Mutating a nanobody against a bacterial DUF2442 protein

The target was a bacterial DUF2442 domain-containing protein, possibly just one domain of it. The site was a largely nonpolar patch where a helix meets neighbouring loops.

Target sequence: MKPHHHVSDLKFENDFLIVTIDGETKRYALKEISPILLNAPTAARNIFDISPSGYGIHWPVLDEDISIDGLLGIRHAPHRKKESALSNRLAQ

Starting nanobody: QVQLVETGGGLVQPGGSLRLSCTASGFTFSLAIMTWYRQAPGKQRELVAVIVIRDGTTNYTDSVRGRFTISRDNTKNMVYLQMNSLKPEDTAVYYCNVVRNKSWGQGTQVTVSS

Modelled complex:
Amino acid sequence: MKPHHHVSDLKFENDFLIVTIDGETKRYALKEISPILLNAPTAARNIFDISPSGYGIHWPVLDEDISIDGLLGIRHAPHRKKESALSNRLAQ
Amino acid sequence: QVQLVETGGGLVQPGGSLRLSCTASGFTFSLAIMTWYRQAPGKQRELVAVIVIRDGTTNYTDSVRGRFTISRDNTKNMVYLQMNSLKPEDTAVYYCNVVRNKSWGQGTQVTVSS
């Protein structure tokens, strides 16, 4: 069963999203995770709702969603390791 | 249907102040996220300020932070934009809106000129 994530301390620095997920601070380039957030004004970026269940983040002004499992690269497969970045490129 | 009426614009000298008002109807105001945008001639409409009506959380674009204040009056279903230390680059038509509404009111003209 997939656990809830604990998400806190979300902020933006330059073109990076900074967020604490399950006690670890993560840093994501907006270019890689959301062109919408990358190109958004600061006022729109800074209004967001973290799902109470910990599954995602919603930006109501932008109508943009980011999955926490997507940020972490988590897949739900009984016998699989997480996919590598190379495997993702080849699959496309 | 959503209705938005902007008032309070005018001509003001640099360094001056104006207070814009937005009367809103056609949606549950207490659950809304309200915005102010502005559009200068020949430019794209840009977000200026946002307020979450339920808890009063606000945010601003960098060019107005510290000079503009968005606020609300839940009893009158109104949103305000207090604009201080106005600059010529603040000259624009100002529009309020509610998040997810795609239609715009007529706006109110703000002109900052010596």
């Amino acid at each position: 069963m997939k656990p809830h994530h604990h998400v806190s301390d979300l902020k933006f620095e330059n073109d990076f999203l900074i967020v604490t997920i399950d006690g670890e601070t993560k840093r994501y380039a907006l270019k890689e995770i959301s062109p919408i957030l990358l190109n958004a004004p600061t006022a729109a970026r800074n209004i967001f709702d973290i799902s109470p269940s910990g599954y995602g983040i919603h930006w109501p002004v932008l109508d943009e969603d980011i999955s926490i499992d997507g940020l972490l690269g988590i897949r739900h497969a009984p016998h699989r390791k997480k996919e590598s970045a190379l495997s993702n490129r080849l699959a496309q | 249907q959503v209705q938005l009426v902007e008032t309070g614009g005018g001509l003001v000298q640099p360094g001056g102040s104006l207070r814009l008002s937005c009367t809103a109807s056609g949606f549950t105001f207490s659950l809304a996220i309200m915005t102010w945008y502005r559009q200068a001639p020949g430019k794209q409409r840009e977000l200026v300020a946002v307020i979450v009506i339920r808890d009063g959380t606000t945010n601003y674009t960098d060019s107005v932070r510290g000079r503009f204040t968005i606020s609300r009056d839940n009893t009158k279903n109104m949103v305000y934009l207090q604009m201080n230390s106005l600059k010529p680059e603040d000259t624009a038509v100002y529009y309020c809106n509610v998040v997810r509404n795609k239609s715009w009111g007529q706006g109110t003209q703000v002109t900052v000129s010596s």

All structures and binding effects here were computed, and none should be taken as an experimental result. Numbering is sequential along each chain rather than by an antibody scheme.

In the starting model, the binder's framework Leu47 lay against target Pro41, Ala43 and Ala44. Val50, Val52 and Asn59 of CDR2 gathered around target Ile47, while Ile33 of CDR1 met target Pro60 and Val99 of CDR3 met target Val61. Each round mutated the best design so far, which I call the reference.

Let's begin with valine 50 to arginine and threonine 57 to serine. Predicted binding suffered badly. Val50 had rested on target Ala43 and Ile47, Thr57 had only grazed Ile47, and the variant could not be placed reliably. A long, charged side chain probably suited that nonpolar spot poorly, though the mutations were not separated.

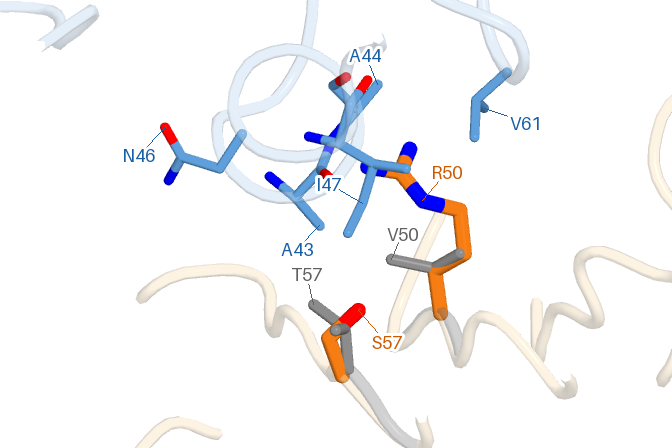
Valine 50 to arginine and threonine 57 to serine on the earlier pose near target Ala43 and Ile47, with old side chains gray, new ones orange and target residues blue. The close-ups each come from a single predicted structure, whose polar contacts are dashed; the text follows the consensus of the predictions, so the two can differ.

The variant with threonine 57 to asparagine, asparagine 59 to aspartate and valine 99 to aspartate was modelled as a severely compromised binder. Asn59 had touched target Ala43 and Ile47 and hydrogen-bonded to Asn46, while Val99 had covered target Val61. No dependable pose emerged, perhaps because carboxylates are costly to bury against nonpolar groups.

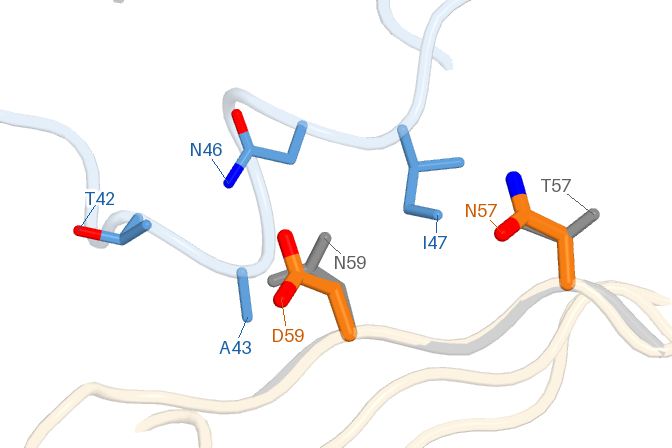
Asparagine 59 to aspartate and threonine 57 to asparagine on the earlier pose, by target Ala43, Asn46 and Ile47.

Adding isoleucine 33 to phenylalanine, valine 50 to phenylalanine and valine 52 to isoleucine was predicted to make binding much weaker. The original residues had fitted against target Pro60, Ala43 and Ile47. All grew larger, so crowding may explain why no convincing complex formed.

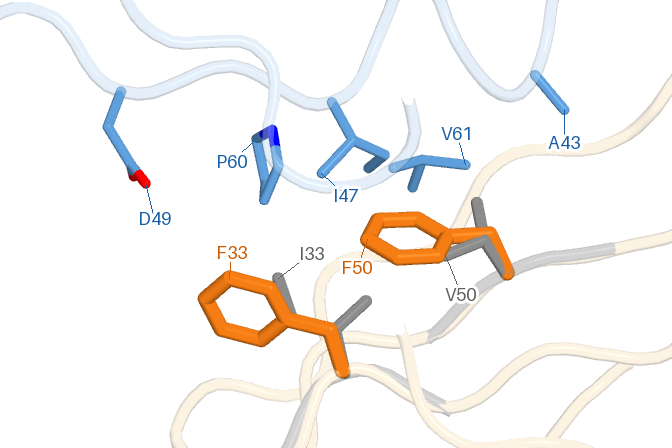
Valine 50 and isoleucine 33 to phenylalanine on the earlier pose, by target Ile47, Pro60 and Val61.

With valine 99 to leucine, the binder appeared to bind less tightly in the model. Leucine still reached target Val61, binder Asp62 now touched target Thr42, and binder Arg100 hydrogen-bonded to the target's Pro60 backbone. But Val52 left target Ile47, suggesting that the longer side chain shifted the binder at CDR2's expense.

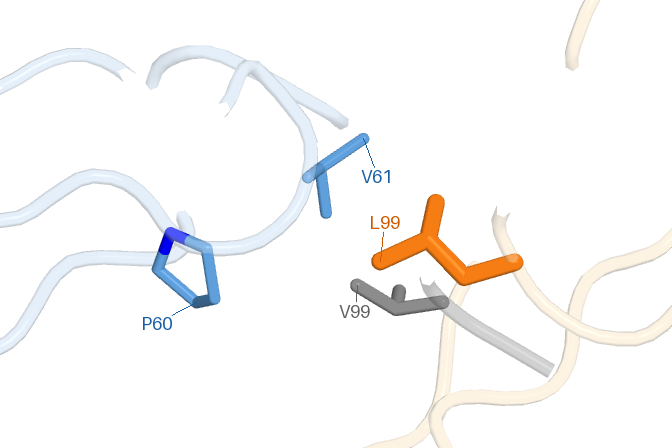
Valine 99 to leucine beside target Pro60 and Val61.

Next came isoleucine 33 to tyrosine with asparagine 59 to isoleucine. Together they greatly hurt predicted binding. An aromatic ring replaced the residue on target Pro60, and position 59 could no longer offer target Asn46 a side-chain hydrogen bond. Either could have mattered, and there was no trustworthy pose to inspect.

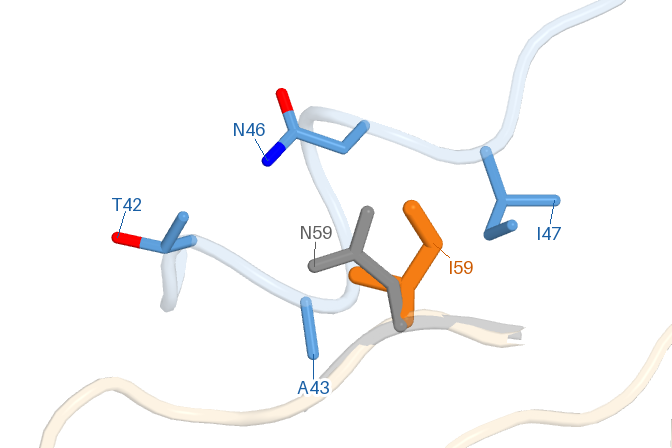
Asparagine 59 to isoleucine on the earlier pose, by target Ala43, Asn46 and Ile47.

The variant with isoleucine 33 to threonine, valine 52 to isoleucine and valine 99 to threonine behaved as a poorer binder in the prediction. Each position kept its partner, and Thr99 added target Pro60. However, binder Leu47, Val50 and Asn59 lost their packing against target Pro41, Ala43 and Asn46, respectively, so the fit around the helix seems to have loosened.

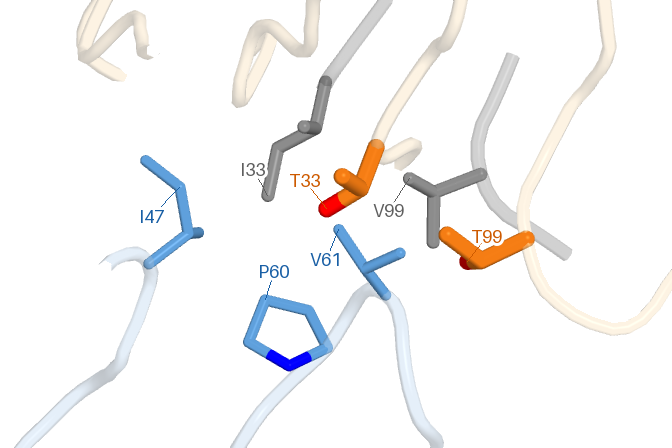
Valine 99 and isoleucine 33 to threonine near target Pro60 and Val61.

Introducing asparagine 59 to serine made computed binding tighter. Serine gave up target Asn46, stayed against Ala43 and Ile47, and hydrogen-bonded to the Ala43 backbone. A short hydroxyl side chain bonded to the main chain may have seated CDR2 more snugly. This became the reference.

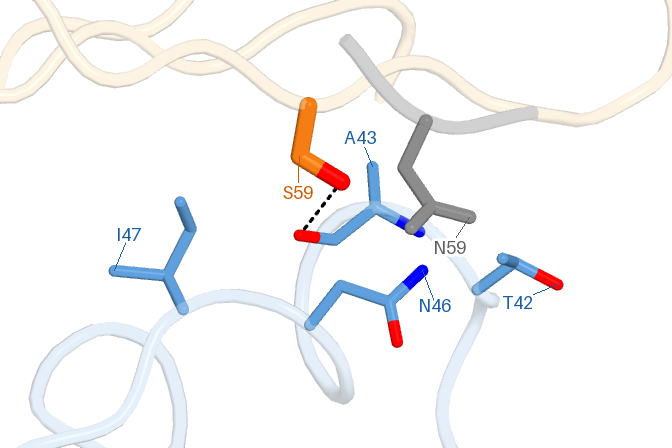
Asparagine 59 to serine beside target Ala43, Asn46 and Ile47.

With valine 50 to glutamate, the binder was predicted to bind far less tightly. In the reference, Val50 sat among target Ala43, Ile47 and Val61, none of which could compensate a buried charge. That probably explains why the variant found no settled position.

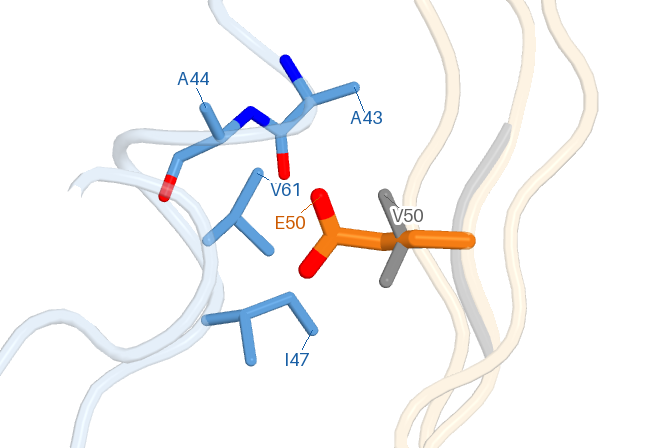
Valine 50 to glutamate on the earlier pose, among target Ala43, Ile47 and Val61.

Consider isoleucine 33 to tryptophan with threonine 58 to tyrosine. Modelled binding fell sharply. Ile33 had leaned on target Pro60, and Thr58 had merely brushed target Ile47. The new placement was uncertain, but excess bulk would fit the earlier rounds with aromatics at 33, all likewise accompanied by other mutations.

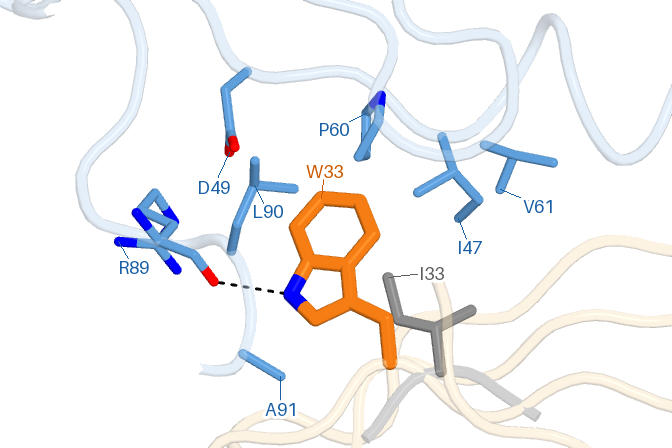
Isoleucine 33 to tryptophan, with target residues including Ile47, Pro60 and Val61.

The variant with serine 59 to asparagine and valine 99 to isoleucine came out as a much weaker predicted binder. Asn59 touched target Asn46 again but lacked serine's bond to the Ala43 backbone. Ile99 spanned target Pro60 and Val61, while binder Val50 lost Val61. New hydrogen bonds from binder Asp62 and Arg100 to target Thr42 and the Pro60 backbone apparently did not compensate.

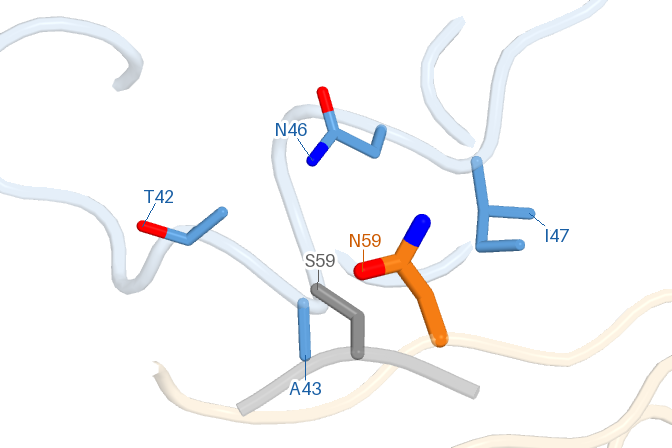
Serine 59 to asparagine beside target Ala43, Asn46 and Ile47.

Adding isoleucine 33 to valine, threonine 57 to arginine and serine 59 to glutamine was predicted to tighten binding. Where Thr57 had skimmed target Ile47, Arg57 made a salt bridge with target Asp49 and a hydrogen bond to the Phe48 backbone. Val33 kept target Pro60. Gln59 lay against target Ala43, Asn46 and Ile47 without serine's hydrogen bond, and Val50 lost target Ala43. Arginine is a tempting explanation, but this round did not isolate it. All three mutations were carried forward.

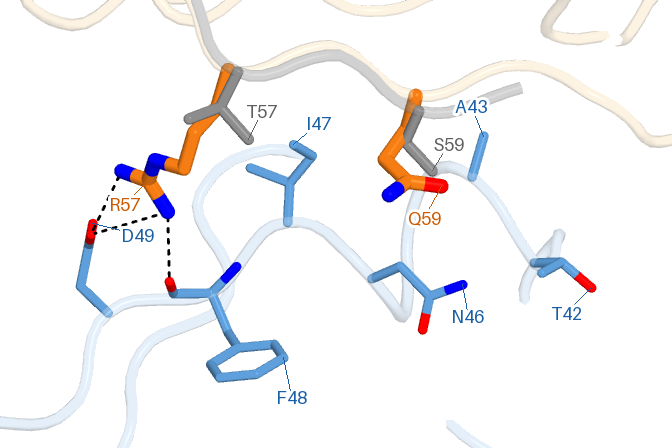
Serine 59 to glutamine and threonine 57 to arginine near target Asn46, Ile47, Phe48 and Asp49.

With glutamine 59 to tyrosine and valine 99 to threonine, the modelled binder held on far less tightly. Tyr59 kept target Ile47 but left Ala43 and Asn46 to hydrogen-bond with Asp49. Thr99 traded target Val61 for a bond to the Pro60 backbone. Although binder Arg100 gained target Asp63, binder Leu47, Val52 and Arg57 lost target Ala44, Ile47 and Phe48, respectively, suggesting that the whole interface had shifted.

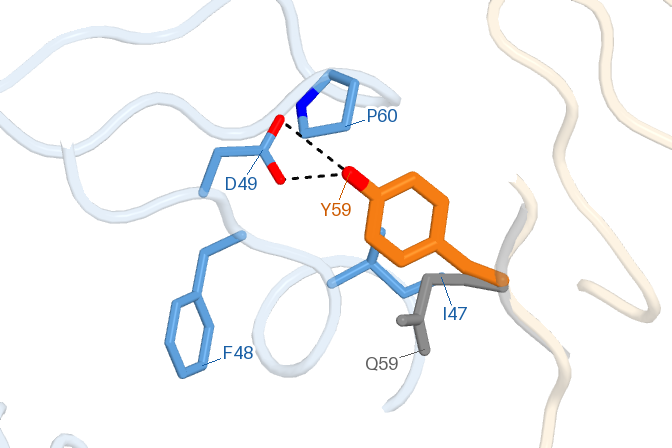
Glutamine 59 to tyrosine near target Ile47, Phe48 and Asp49, with the old binder laid onto the new pose.

Now take valine 52 to leucine, arginine 57 to lysine and glutamine 59 to leucine. These were very damaging to predicted binding. They altered the packing around target Ile47 and the polar links to Phe48 and Asp49 at once. Without a credible pose, I cannot apportion the loss.

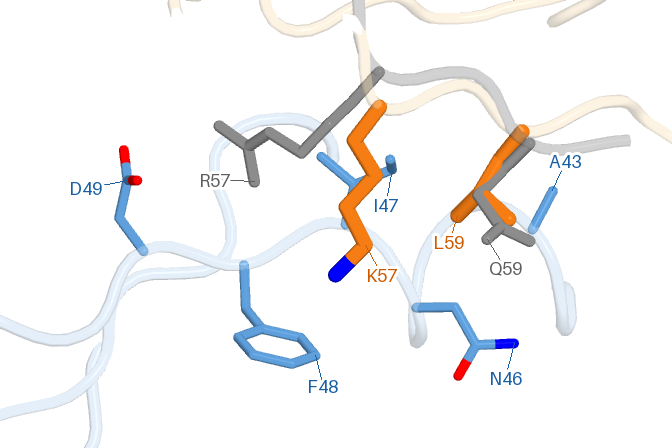
Glutamine 59 to leucine and arginine 57 to lysine, with target Asn46, Ile47, Phe48 and Asp49.

The variant with only arginine 57 to lysine was computed to be a much poorer binder. Lysine touched target Ile47 and bonded to the Asn46 backbone, abandoning Asp49 and Phe48. Positive charge alone was therefore insufficient, probably because it took arginine's broad guanidinium group to engage the carboxylate and backbone together.

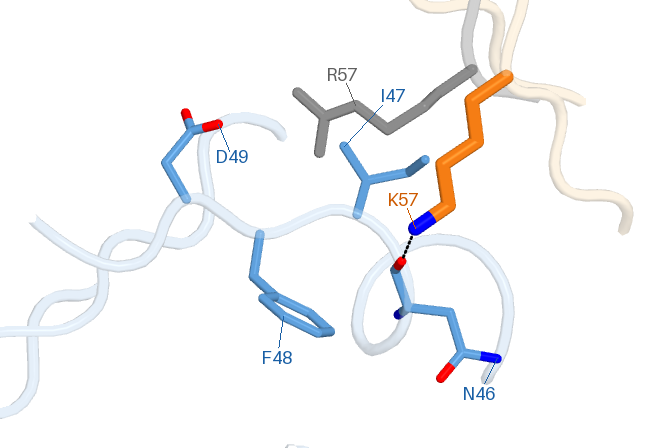
Arginine 57 to lysine beside target Asn46, Ile47, Phe48 and Asp49.

Combining valine 50 to isoleucine, arginine 54 to glutamine and threonine 58 to glutamine strengthened predicted binding. Ile50 kept target Ile47 and Val61 and regained Ala43, which binder Leu47 released. Neither glutamine made a lasting contact, so Arg54's salt bridge to target Asp49 and Thr58's light touch on target Ile47 disappeared. Fuller packing at 50 plausibly outweighed those losses, though it was not tested alone. This became the reference.

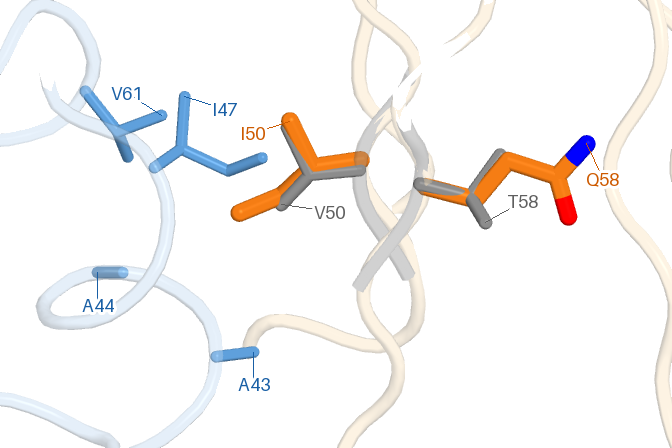
Valine 50 to isoleucine and threonine 58 to glutamine near target Ala43, Ile47 and Val61.

With isoleucine 50 to leucine and arginine 100 to asparagine, the binder appeared far weaker in the calculation. Ile50 had bridged target Ala43, Ile47 and Val61, while Arg100 in CDR3 had a hydrogen bond to target His58 and a salt bridge to Asp63. The pose became unreliable, whether from altered branching, lost charge or both.

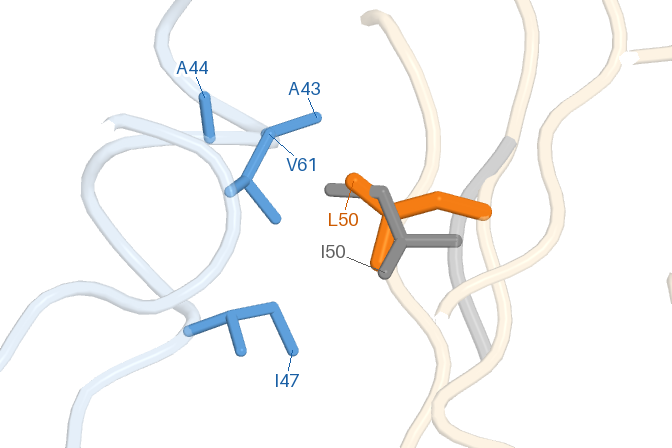
Isoleucine 50 to leucine, with target Ala43, Ile47 and Val61.

Let's turn to valine 99 to proline and arginine 100 to lysine. The pair helped predicted binding. Pro99 covered target Pro60 and Val61, as valine had in the reference. Lys100 lost target His58 but kept the Asp63 salt bridge and packed against that residue, and Thr35 in CDR1 gained target Val61. Proline may have stiffened CDR3 in a useful shape, though the credit belongs to the pair. Both were kept.

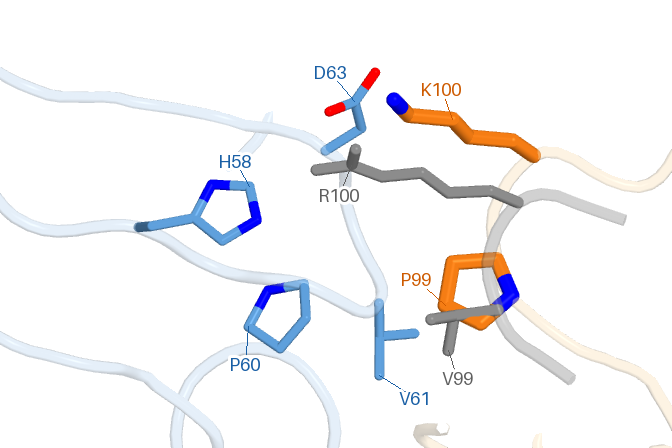
Valine 99 to proline and arginine 100 to lysine beside target His58, Pro60, Val61 and Asp63.

The variant with threonine 35 to isoleucine, isoleucine 50 to asparagine and proline 99 to glutamine was predicted to be greatly impaired. All the replaced residues had touched target Val61. No clear pose resulted, and polar amides probably made poor substitutes for the hydrocarbon around that valine.

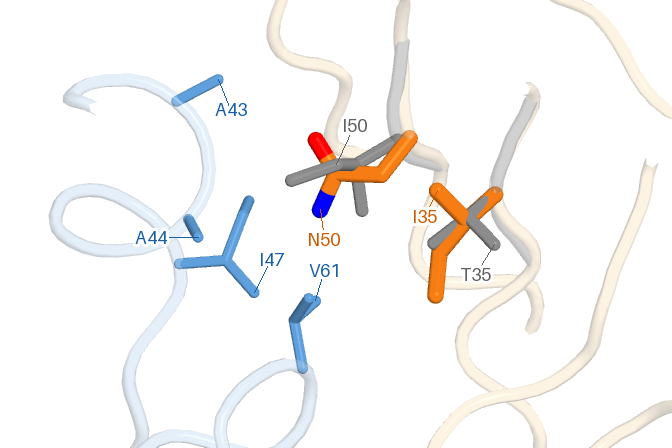
Isoleucine 50 to asparagine and threonine 35 to isoleucine on the earlier pose, by target Ala43, Ile47 and Val61.

Adding valine 52 to isoleucine made modelled binding much weaker. Ile52 still met target Ile47, but binder Thr35 lost target Val61 and binder Pro99 lost target Pro60. The extra carbon may have acted as a wedge, easing CDR1 and CDR3 away.

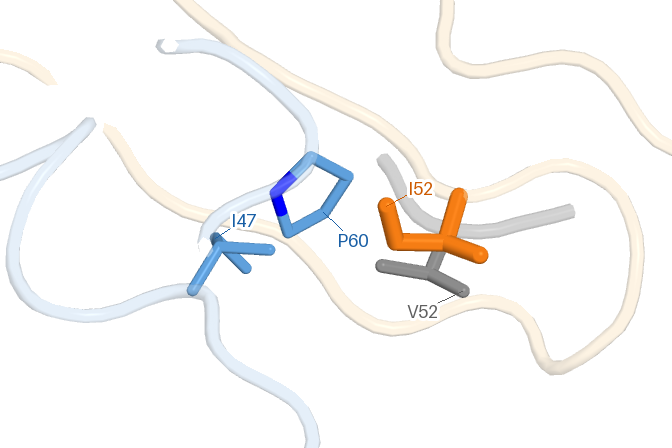
Valine 52 to isoleucine near target Ile47 and Pro60.

The best design was the reference that gained Pro99 and Lys100, also carrying Val33, Ile50, Gln54, Arg57, Gln58 and Gln59. It was predicted to bind far better than the start, with a confidently modelled interface.

Final sequence: QVQLVETGGGLVQPGGSLRLSCTASGFTFSLAVMTWYRQAPGKQRELVAIIVIQDGRQQYTDSVRGRFTISRDNTKNMVYLQMNSLKPEDTAVYYCNVPKNKSWGQGTQVTVSS

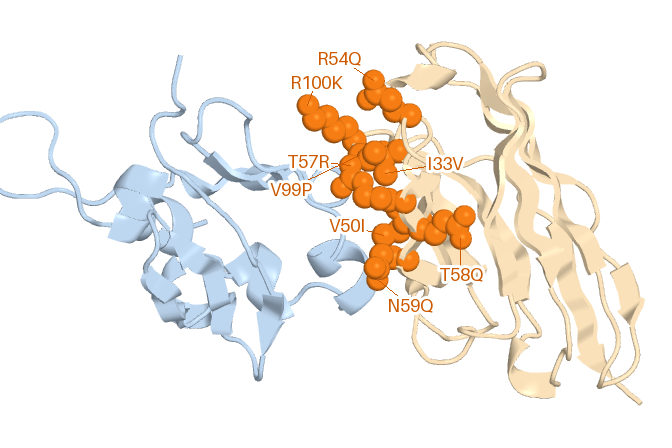
The final complex, with the target pale blue, the binder pale orange and side chains that differ from the start as orange spheres.

Against this target, the predictions favored compact nonpolar side chains at the centre: binder Ile50 among target Ala43, Ile47 and Val61, binder Val52 on target Ile47, and binder Val33 and Pro99 on the target's Pro60 loop. Binder Thr35 added contact with target Val61, and framework Leu47 covered target Pro41 and Ala44. Around the edge they favored polar residues: arginine at 57 for target Asp49 and the Phe48 backbone, a positive side chain at 100 for target Asp63, and serine or glutamine at 59 beside the helix.

Single mutations argued against glutamate at 50, lysine at 57, isoleucine at 52 and leucine at 99. Combined mutations also cautioned, less decisively, against aromatics at 33, 50 and 59 and polar or charged residues at 50 and 99. Even conservative substitutions could cost much of the predicted binding, so each side chain's shape deserved as much attention as its chemical class.